The surface covered by this binder has two parts: a largely hydrophobic helix near the target's N-terminus, and a set of strands where aromatic and aliphatic side chains lie beside lysines. The target is a salivary secreted peptide from Ditrysia, and the binder is an 82-residue minibinder that meets it with two helices joined by a loop.

Target sequence: MRAFTVLLIACLLSACSAQSHDLSLGQLTYRDIVLYKINEYKYGFPFIVRTSEIEYPEPGQQNFAYISAIYVKDHYTDGNGGYPIVKSGGVGQKFVKLKLKSQRGHGFNFTVTIYGKY

Starting binder: NEELMRKISLAITSILLIKHIYKFFAGIDDAKGYKENFDKDKDKLSEEGKEDFYKYYNEMKLNIKIELIKTIITIILIAILL

Structure prediction before any mutation:
């Protein structure tokens, strides 16, 4: 009975730290619309760091709206998700460049939503 | 039987210890790399980007502490099973 209780405690302790690595920049206003939304996903491989870069507007496109908010949703809930990094631009600009970087040995699964108004 | 359950519990708890140790050291490496990338490129970031860096960096450091605490507690649990 004591051994089962110890095992239960060990399993519960191991399960306690689910986390997501969301990024929230700026603030929505009632007049904001979705300017851009993309899902960015990479598989994990042992001992490898995965990266993606997201540019809005995409190369060769133009955006005339100012960015009000940028939300990056991390679909990992176990603490193994990647980290979003703003490389340039962002809120108050007409462009943004993001880098998504995995933890070593893991992938990532992010949804990036960019809001703004004309 | 009770002795079999103790051996099974010890085996599983030992696997969990290895997991916590791995996540602790992996977390340190990840936080170090994240900080190094920030220091290299911080002059290119908006003020909001810098604030976001410190938010996530502090969360990473907290997670490292939590994994250390989990490691210590799991070691104690193994000692109880022995």
């Amino acid at each position: 009975m004591r051994a089962f209780t110890v095992l239960l405690i060990a399993c519960l302790l191991s399960a306690c730290s689910a986390q997501s690595h969301d990024l929230s920049l700026g603030q929505l206003t009632y007049r904001d619309i979705v300017l851009y939304k993309i899902n960015e996903y990479k598989y994990g491989f042992p001992f490898i760091v995965r990266t993606s870069e997201i540019e809005y507007p995409e190369p060769g496109q133009q955006n005339f709206a100012y960015i009000s908010a940028i939300y990056v949703k991390d679909h990992y809930t176990d603490g193994n998700g990647g980290y979003p990094i703003v490389k340039s631009g962002g809120v108050g600009q007409k462009f943004v460049k993001l880098k998504l970087k995995s933890q070593r040995g893991h992938g990532f699964n992010f949804t990036v939503t960019i809001y703004g108004k004309y | 039987n009770e002795e079999l359950m103790r051996k099974i519990s010890l085996a599983i708890t030992s696997i969990l210890l290895i997991k916590h140790i791995y996540k602790f050291f992996a977390g340190i490496d990840d936080a170090k790399g994240y900080k190094e990338n920030f220091d290299k490129d911080k002059d290119k970031l908006s003020e909001e980007g810098k604030e976001d860096f410190y938010k996530y960096y502090n969360e990473m450091k907290l997670n490292i502490k939590i994994e250390l605490i989990k490691t210590i507690i799991t070691i104690i649990l193994i000692a109880i099973l022995l």

All structures and effects on binding described here are computed, and none has been tested by experiment. Each variant makes one edit to the current lead, which at first is the starting binder.

The binder is altered by L77V, in its second helix. Its predicted grip on the target is thereby loosened. Leucine rests against V6, I9 and A10 of the target helix, whereas with valine the complex cannot be modeled reliably. The shorter side chain may fail to reach this hydrophobic patch. L77 stays.

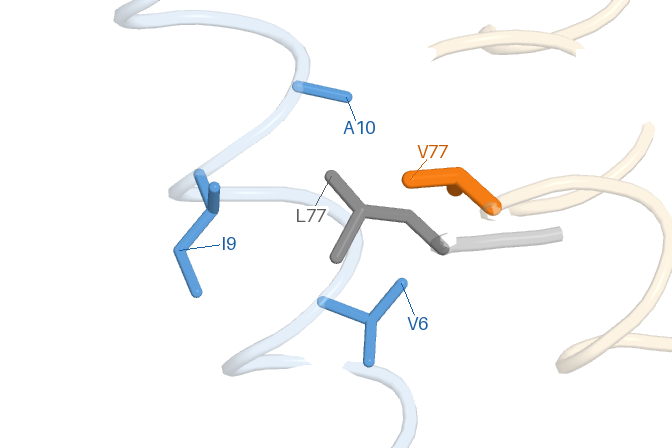
L77V beside target V6, I9 and A10, with the old side chain in gray, the new one in orange and target residues in blue. Only one of the repeated predictions is pictured each time, with dashes for its possible hydrogen bonds; only those that persist from model to model count as bonds in the text.

Under T74I, also in the second helix, predicted binding is essentially unaffected. Threonine only grazes target L13, while isoleucine settles against it, and binder H20 gains a hydrogen bond to target S14. Added contact need not bring an advantage, and the edit is not kept.

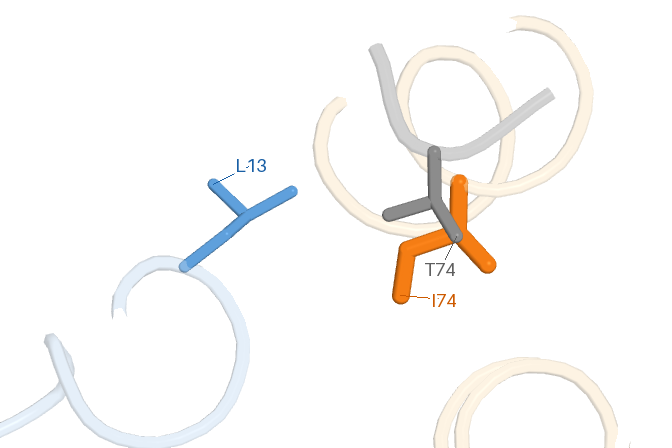
T74I beside target L13.

It is through Y56M that the second helix is modified, and the binder's predicted affinity rises. Tyrosine touches target H21, L23 and P84 and hydrogen-bonds to the backbone of target D22. Methionine keeps H21 and P84 but trades the others for target Y83. Elsewhere, binder Y34 gains a hydrogen bond to the backbone of target P84, and binder K70 loses one to that of target L13. A flexible, nonpolar chain may fit more easily among these rings. This variant becomes the current lead.

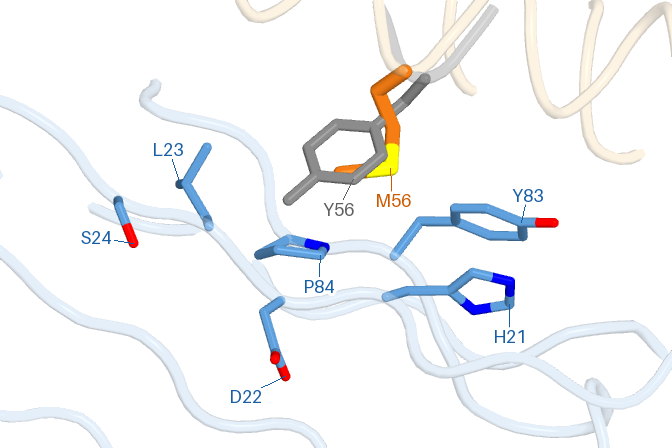
Y56M among target H21, D22, L23, Y83 and P84.

The edit M60Q alters the next turn of the helix, and the modeled grip loosens. Both side chains lie against target Y83, but a polar amide is probably a poorer partner for the ring than methionine's thioether. Binder N63 gains a hydrogen bond to target Q19, while binder D52 loses contact with target L25. M60 stays.

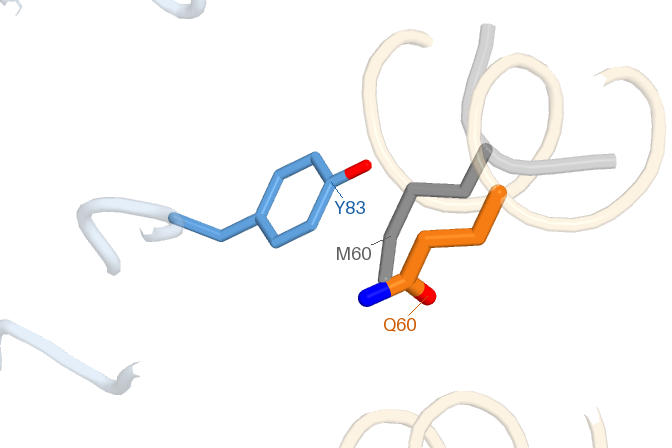
M60Q beside target Y83.

Under E48D, early in the second helix, computed binding is about the same. Glutamate hydrogen-bonds to the backbone of target G26, whereas the shorter aspartate makes no lasting contact. That bond therefore seems to contribute little. The current lead is unchanged.

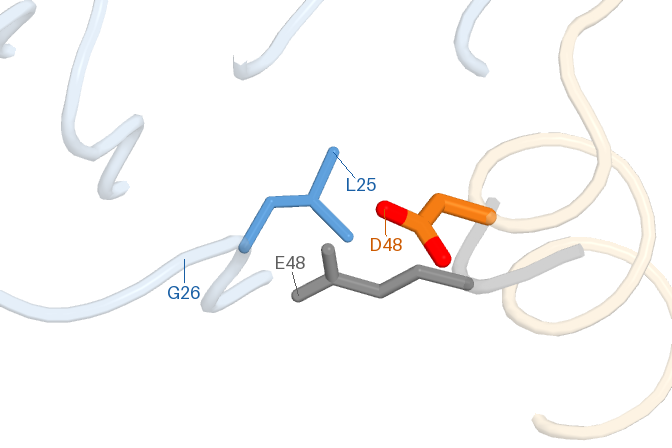
E48D near target L25 and G26.

With M60W the binder is modified again at position 60, and its predicted affinity falls sharply. Methionine's contact with target Y83 gives way to a complex with no dependable arrangement. The bulky indole may not fit, though there are no reliable contacts to confirm this. The edit is dropped.

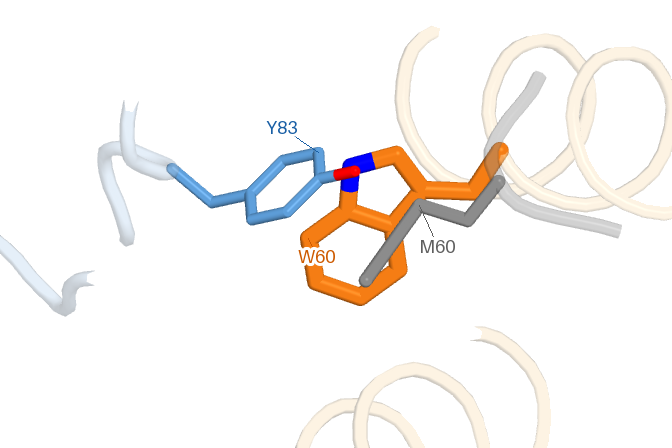
M60W beside target Y83.

The binder is altered by L77I, and its predicted grip is greatly loosened. No trustworthy model remains to show what replaces leucine's contacts with target V6, I9 and A10. Isoleucine matches leucine in size but, like valine, branches next to the backbone, which suggests that shape matters beyond reach alone. L77 is retained.

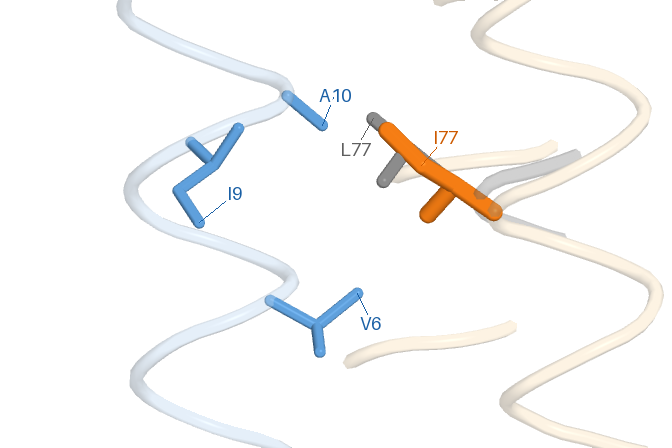
L77I facing target V6, I9 and A10.

Under K70L, in the second helix, binding is predicted to be worse. Either residue touches target L13, and binder N63 gains a hydrogen bond to target Q19. However, binder L16, I73 and L77 lose contact with target S14, L13 and I9, respectively. A locally reasonable hydrophobic edit may thus disturb the seating of the target helix. K70 stays.

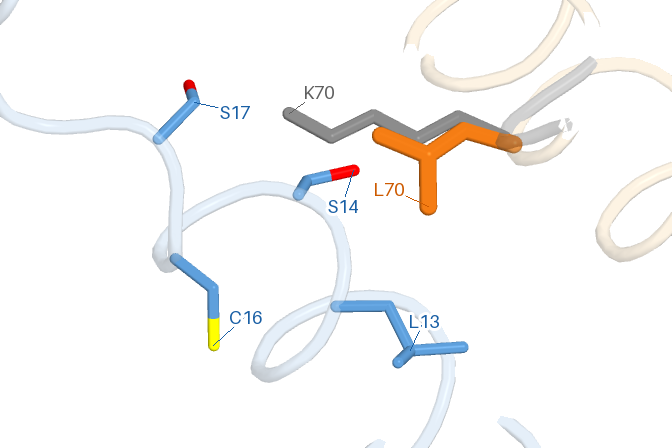
K70L near target L13, S14, C16 and S17.

It is through L77Y that the binder is modified, and its computed affinity falls steeply. The variant cannot be placed on the target with confidence. The patch formed by target V6, I9 and A10 appears to suit leucine better than the smaller, differently branched or aromatic replacements tried, so L77 remains.

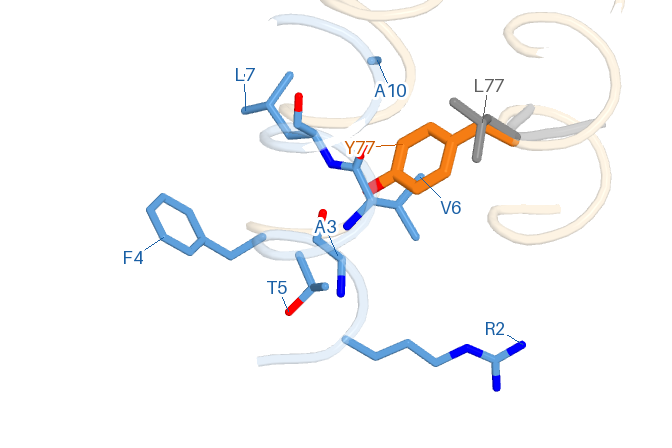
L77Y laid onto the current lead's pose, near target A3, V6, L7 and A10.

The second helix is altered by D52K. The binder's predicted grip is thereby tightened. Lysine preserves aspartate's contacts with target L23 and L25 and adds a hydrogen bond to the backbone of target S24. Its long hydrocarbon stem plausibly suits the leucines while carrying the amine to a polar partner. Binder N37 also gains contact with target I85 and a hydrogen bond to target K99. The current lead now carries Y56M and D52K.

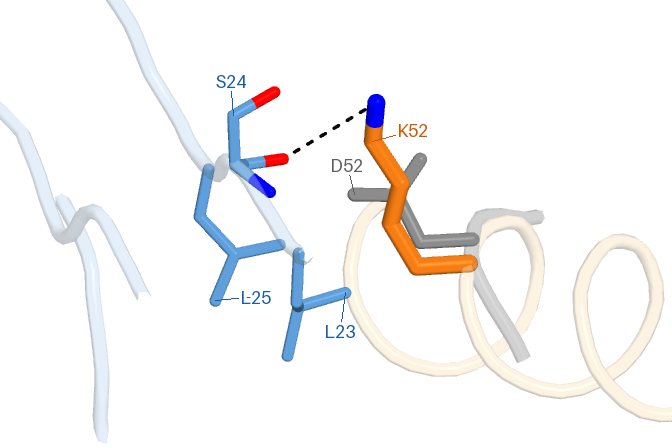
D52K alongside target L23, S24 and L25.

Under D41M, late in the first helix, modeled binding is far worse. Aspartate forms a salt bridge with target K87; methionine still touches that lysine but cannot pair with its charge, which probably explains much of the loss. Binder Y22, N37 and K44 also lose contact with target F47, I85 and S88, respectively. D41 stays.

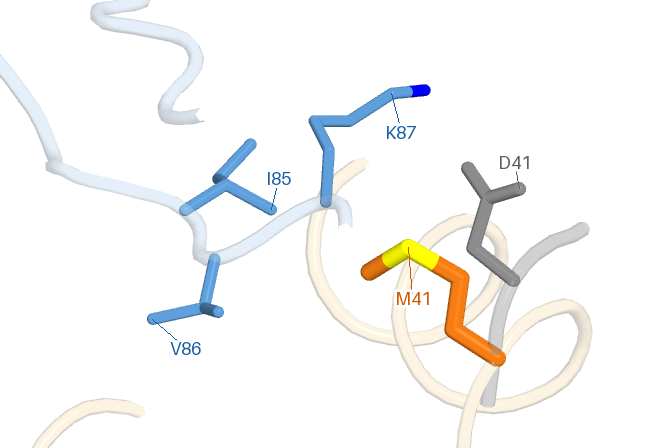
D41M beside target I85, V86 and K87.

When the binder is modified through M56W, its expected affinity falls markedly. Tryptophan retains target H21 and Y83 but exchanges target P84 for D22. Farther away, binder N37 lets go of target I85 and K99, and binder K44 of target S88. Together with the earlier tyrosine, this suggests that large, rigid rings fit here less well than methionine, which is kept.

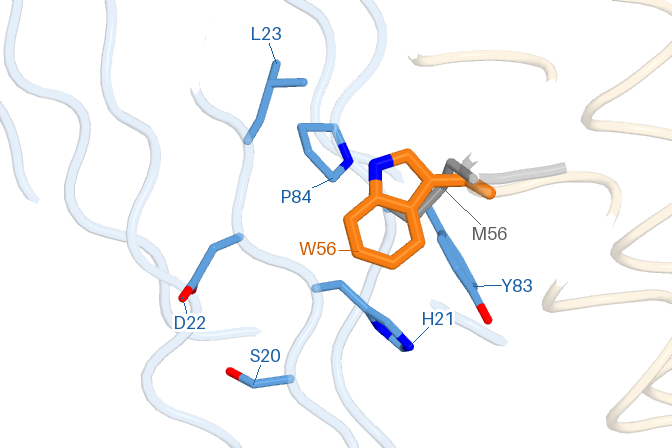
M56W among target H21, D22, Y83 and P84.

The binder is altered by E48M, and its computed grip is loosened. Methionine touches target L25 and G26 but lacks glutamate's hydrogen bond to the G26 backbone. Binder N37 gains a hydrogen bond to target K87, while binder S9 parts from target L7. Aspartate lost the same backbone bond without penalty, so the missing negative charge is a likelier cause. E48 remains.

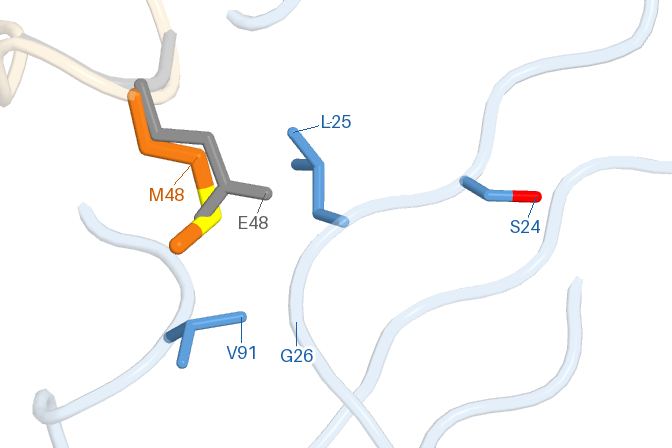
E48M near target S24, L25, G26 and V91.

Under G49Y, in the second helix, predicted binding is far better. Glycine scarcely reaches target L25. Tyrosine spreads across target L23, L25, I85 and V86 and hydrogen-bonds to the V86 backbone, apparently filling a vacant hydrophobic space while satisfying its own hydroxyl. Other contacts shift: binder N37 gains a hydrogen bond to target K87, binder K40 comes close to that like charge, and binder K23 and Y34 lose hydrogen bonds to the target. G49Y joins Y56M and D52K in the current lead.

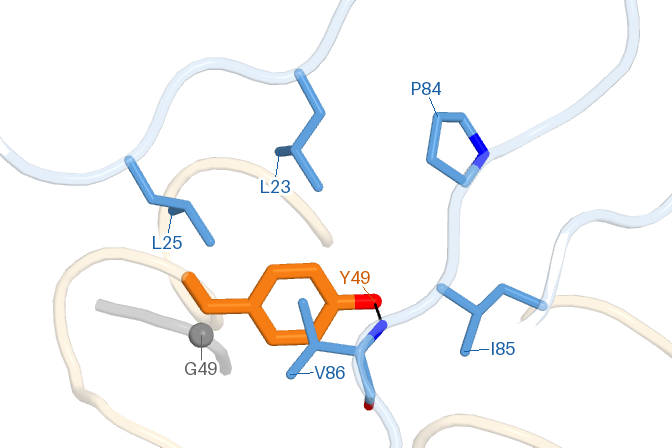
G49Y among target L23, L25, P84, I85 and V86.

It is through E2Q that the start of the first helix is modified, and predicted affinity holds steady. Neither side chain makes a persistent contact with the target, which is consistent with the charge mattering little. The edit is not kept.

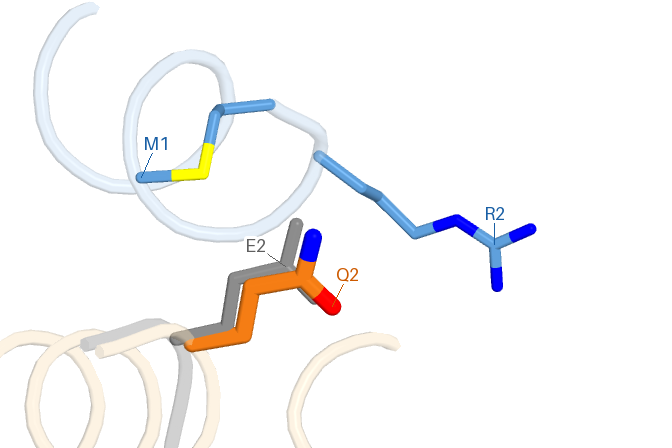
E2Q with target M1 and R2.

The first helix is altered by S9D, and the modeled grip stays much as it was. Serine touches target A3 and hydrogen-bonds to its backbone; aspartate gives up the bond but touches both target A3 and L7. Binder H20 replaces binder K19 in bonding to target S14, and binder N63 bonds to target Q19. These exchanges may cancel, and S9 stays.

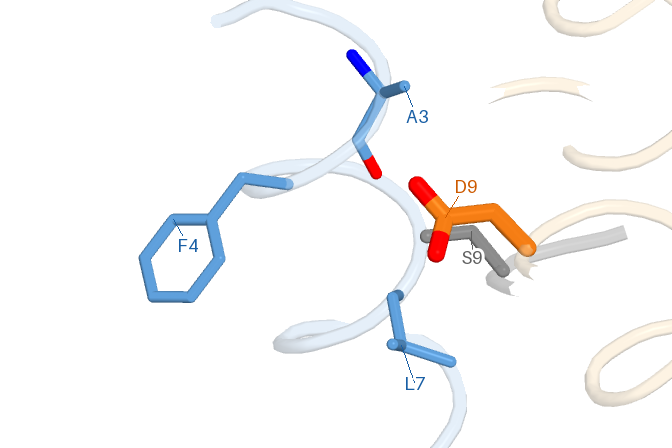
S9D beside target A3, F4 and L7.

Under L45K, in the binder's loop, computed binding is little changed. Leucine's contact with target V86 gives way to hydrogen bonds with the backbone of target V86 and K87, while binder N37 and D41 each lose an interaction with K87. The new bonds may merely compensate for what is lost. L45 is retained.

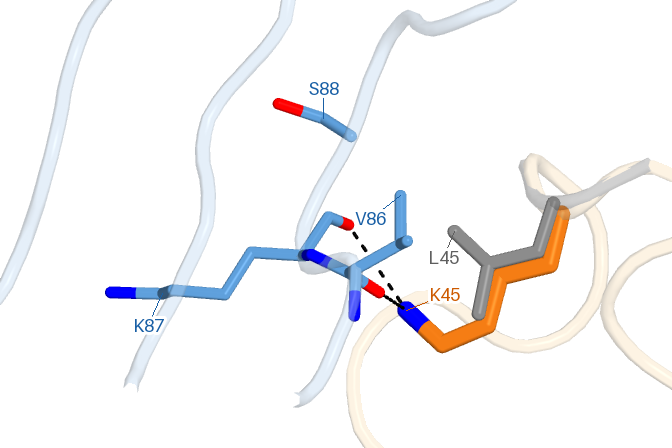
L45K alongside target V86, K87 and S88.

Through Y34D the first helix is modified, and predicted affinity drops a long way. Tyrosine lies against target Y83 and I85, whereas aspartate leaves both and forms a salt bridge with target K101. Binder Y22 and D30 also lose hydrogen bonds to the backbone of target R104. A new charge pair seems a poor substitute for covering this hydrophobic surface, and Y34 stays.

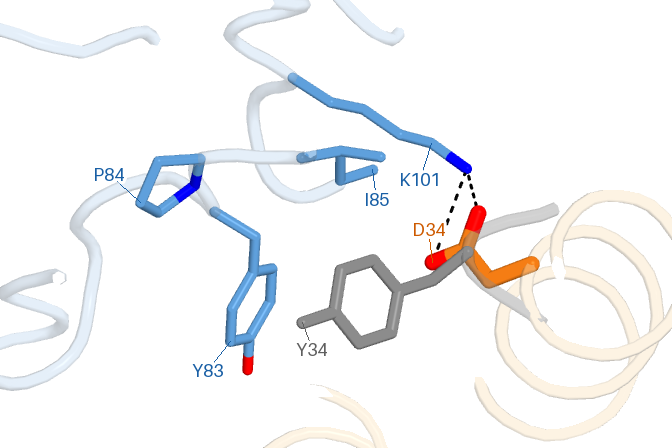
Y34D near target Y83, P84, I85 and K101.

The binder is altered by N37W, in the first helix. Its predicted grip is thereby loosened. Asparagine touches target I85 and hydrogen-bonds to target K87 and K99. Tryptophan contacts all of these and target K101 but makes neither bond, probably leaving the lysines short of an acceptor. The edit is dropped.

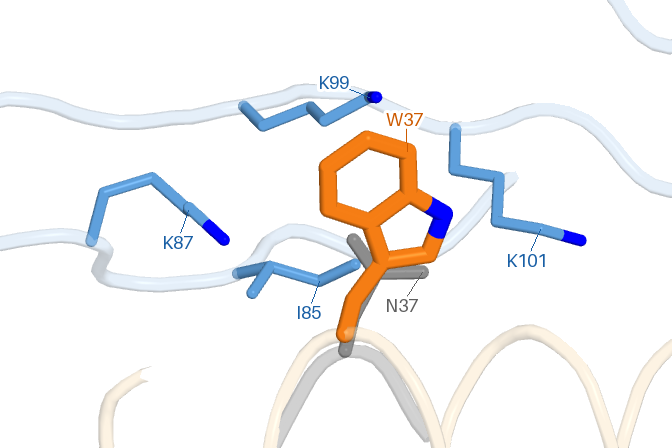
N37W among target I85, K87, K99 and K101.

The best design overall carries G49Y, D52K and Y56M. It is predicted to bind far better than the starting binder, and its interface is modeled with confidence.

Final binder: NEELMRKISLAITSILLIKHIYKFFAGIDDAKGYKENFDKDKDKLSEEYKEKFYKMYNEMKLNIKIELIKTIITIILIAILL

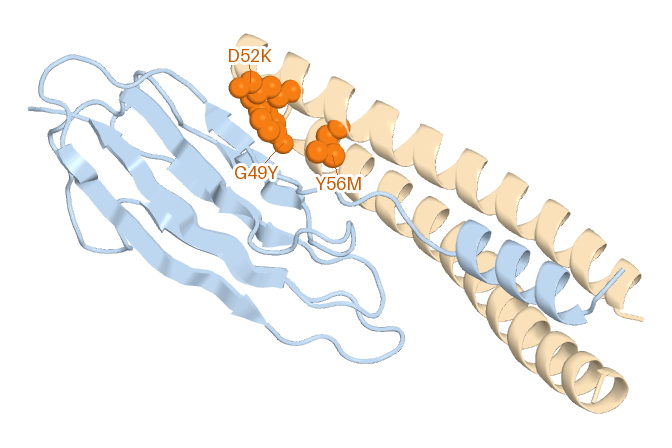
The final complex, with the target in pale blue, the binder in pale orange and the side chains from G49Y, D52K and Y56M as orange spheres.

Against this target, the predictions favor a binder that covers the hydrophobic face of the strands: tyrosine at binder position 49 over target L23, L25, I85 and V86, tyrosine at 34 over target Y83 and I85, and flexible methionines at 56 and 60 beside target Y83. Around that core they favor well-matched polar groups, with binder K52 reaching the backbone of target S24, binder D41 pairing with target K87, binder N37 bonding to target K87 and K99, and an acidic residue at binder position 48. Along the target helix, they favor keeping binder L77 and K70.

Binder positions 2, 9, 45 and 74 tolerate the edits tried without predicted benefit. The models argue against large rings at 56, 60 and 77, branching next to the backbone at 77, and the polar replacements tried at 34 and 60. They also disfavor giving up the polar side chains at 37, 41, 48 and 70 for hydrophobic ones, even when the replacement touches just as much of the target.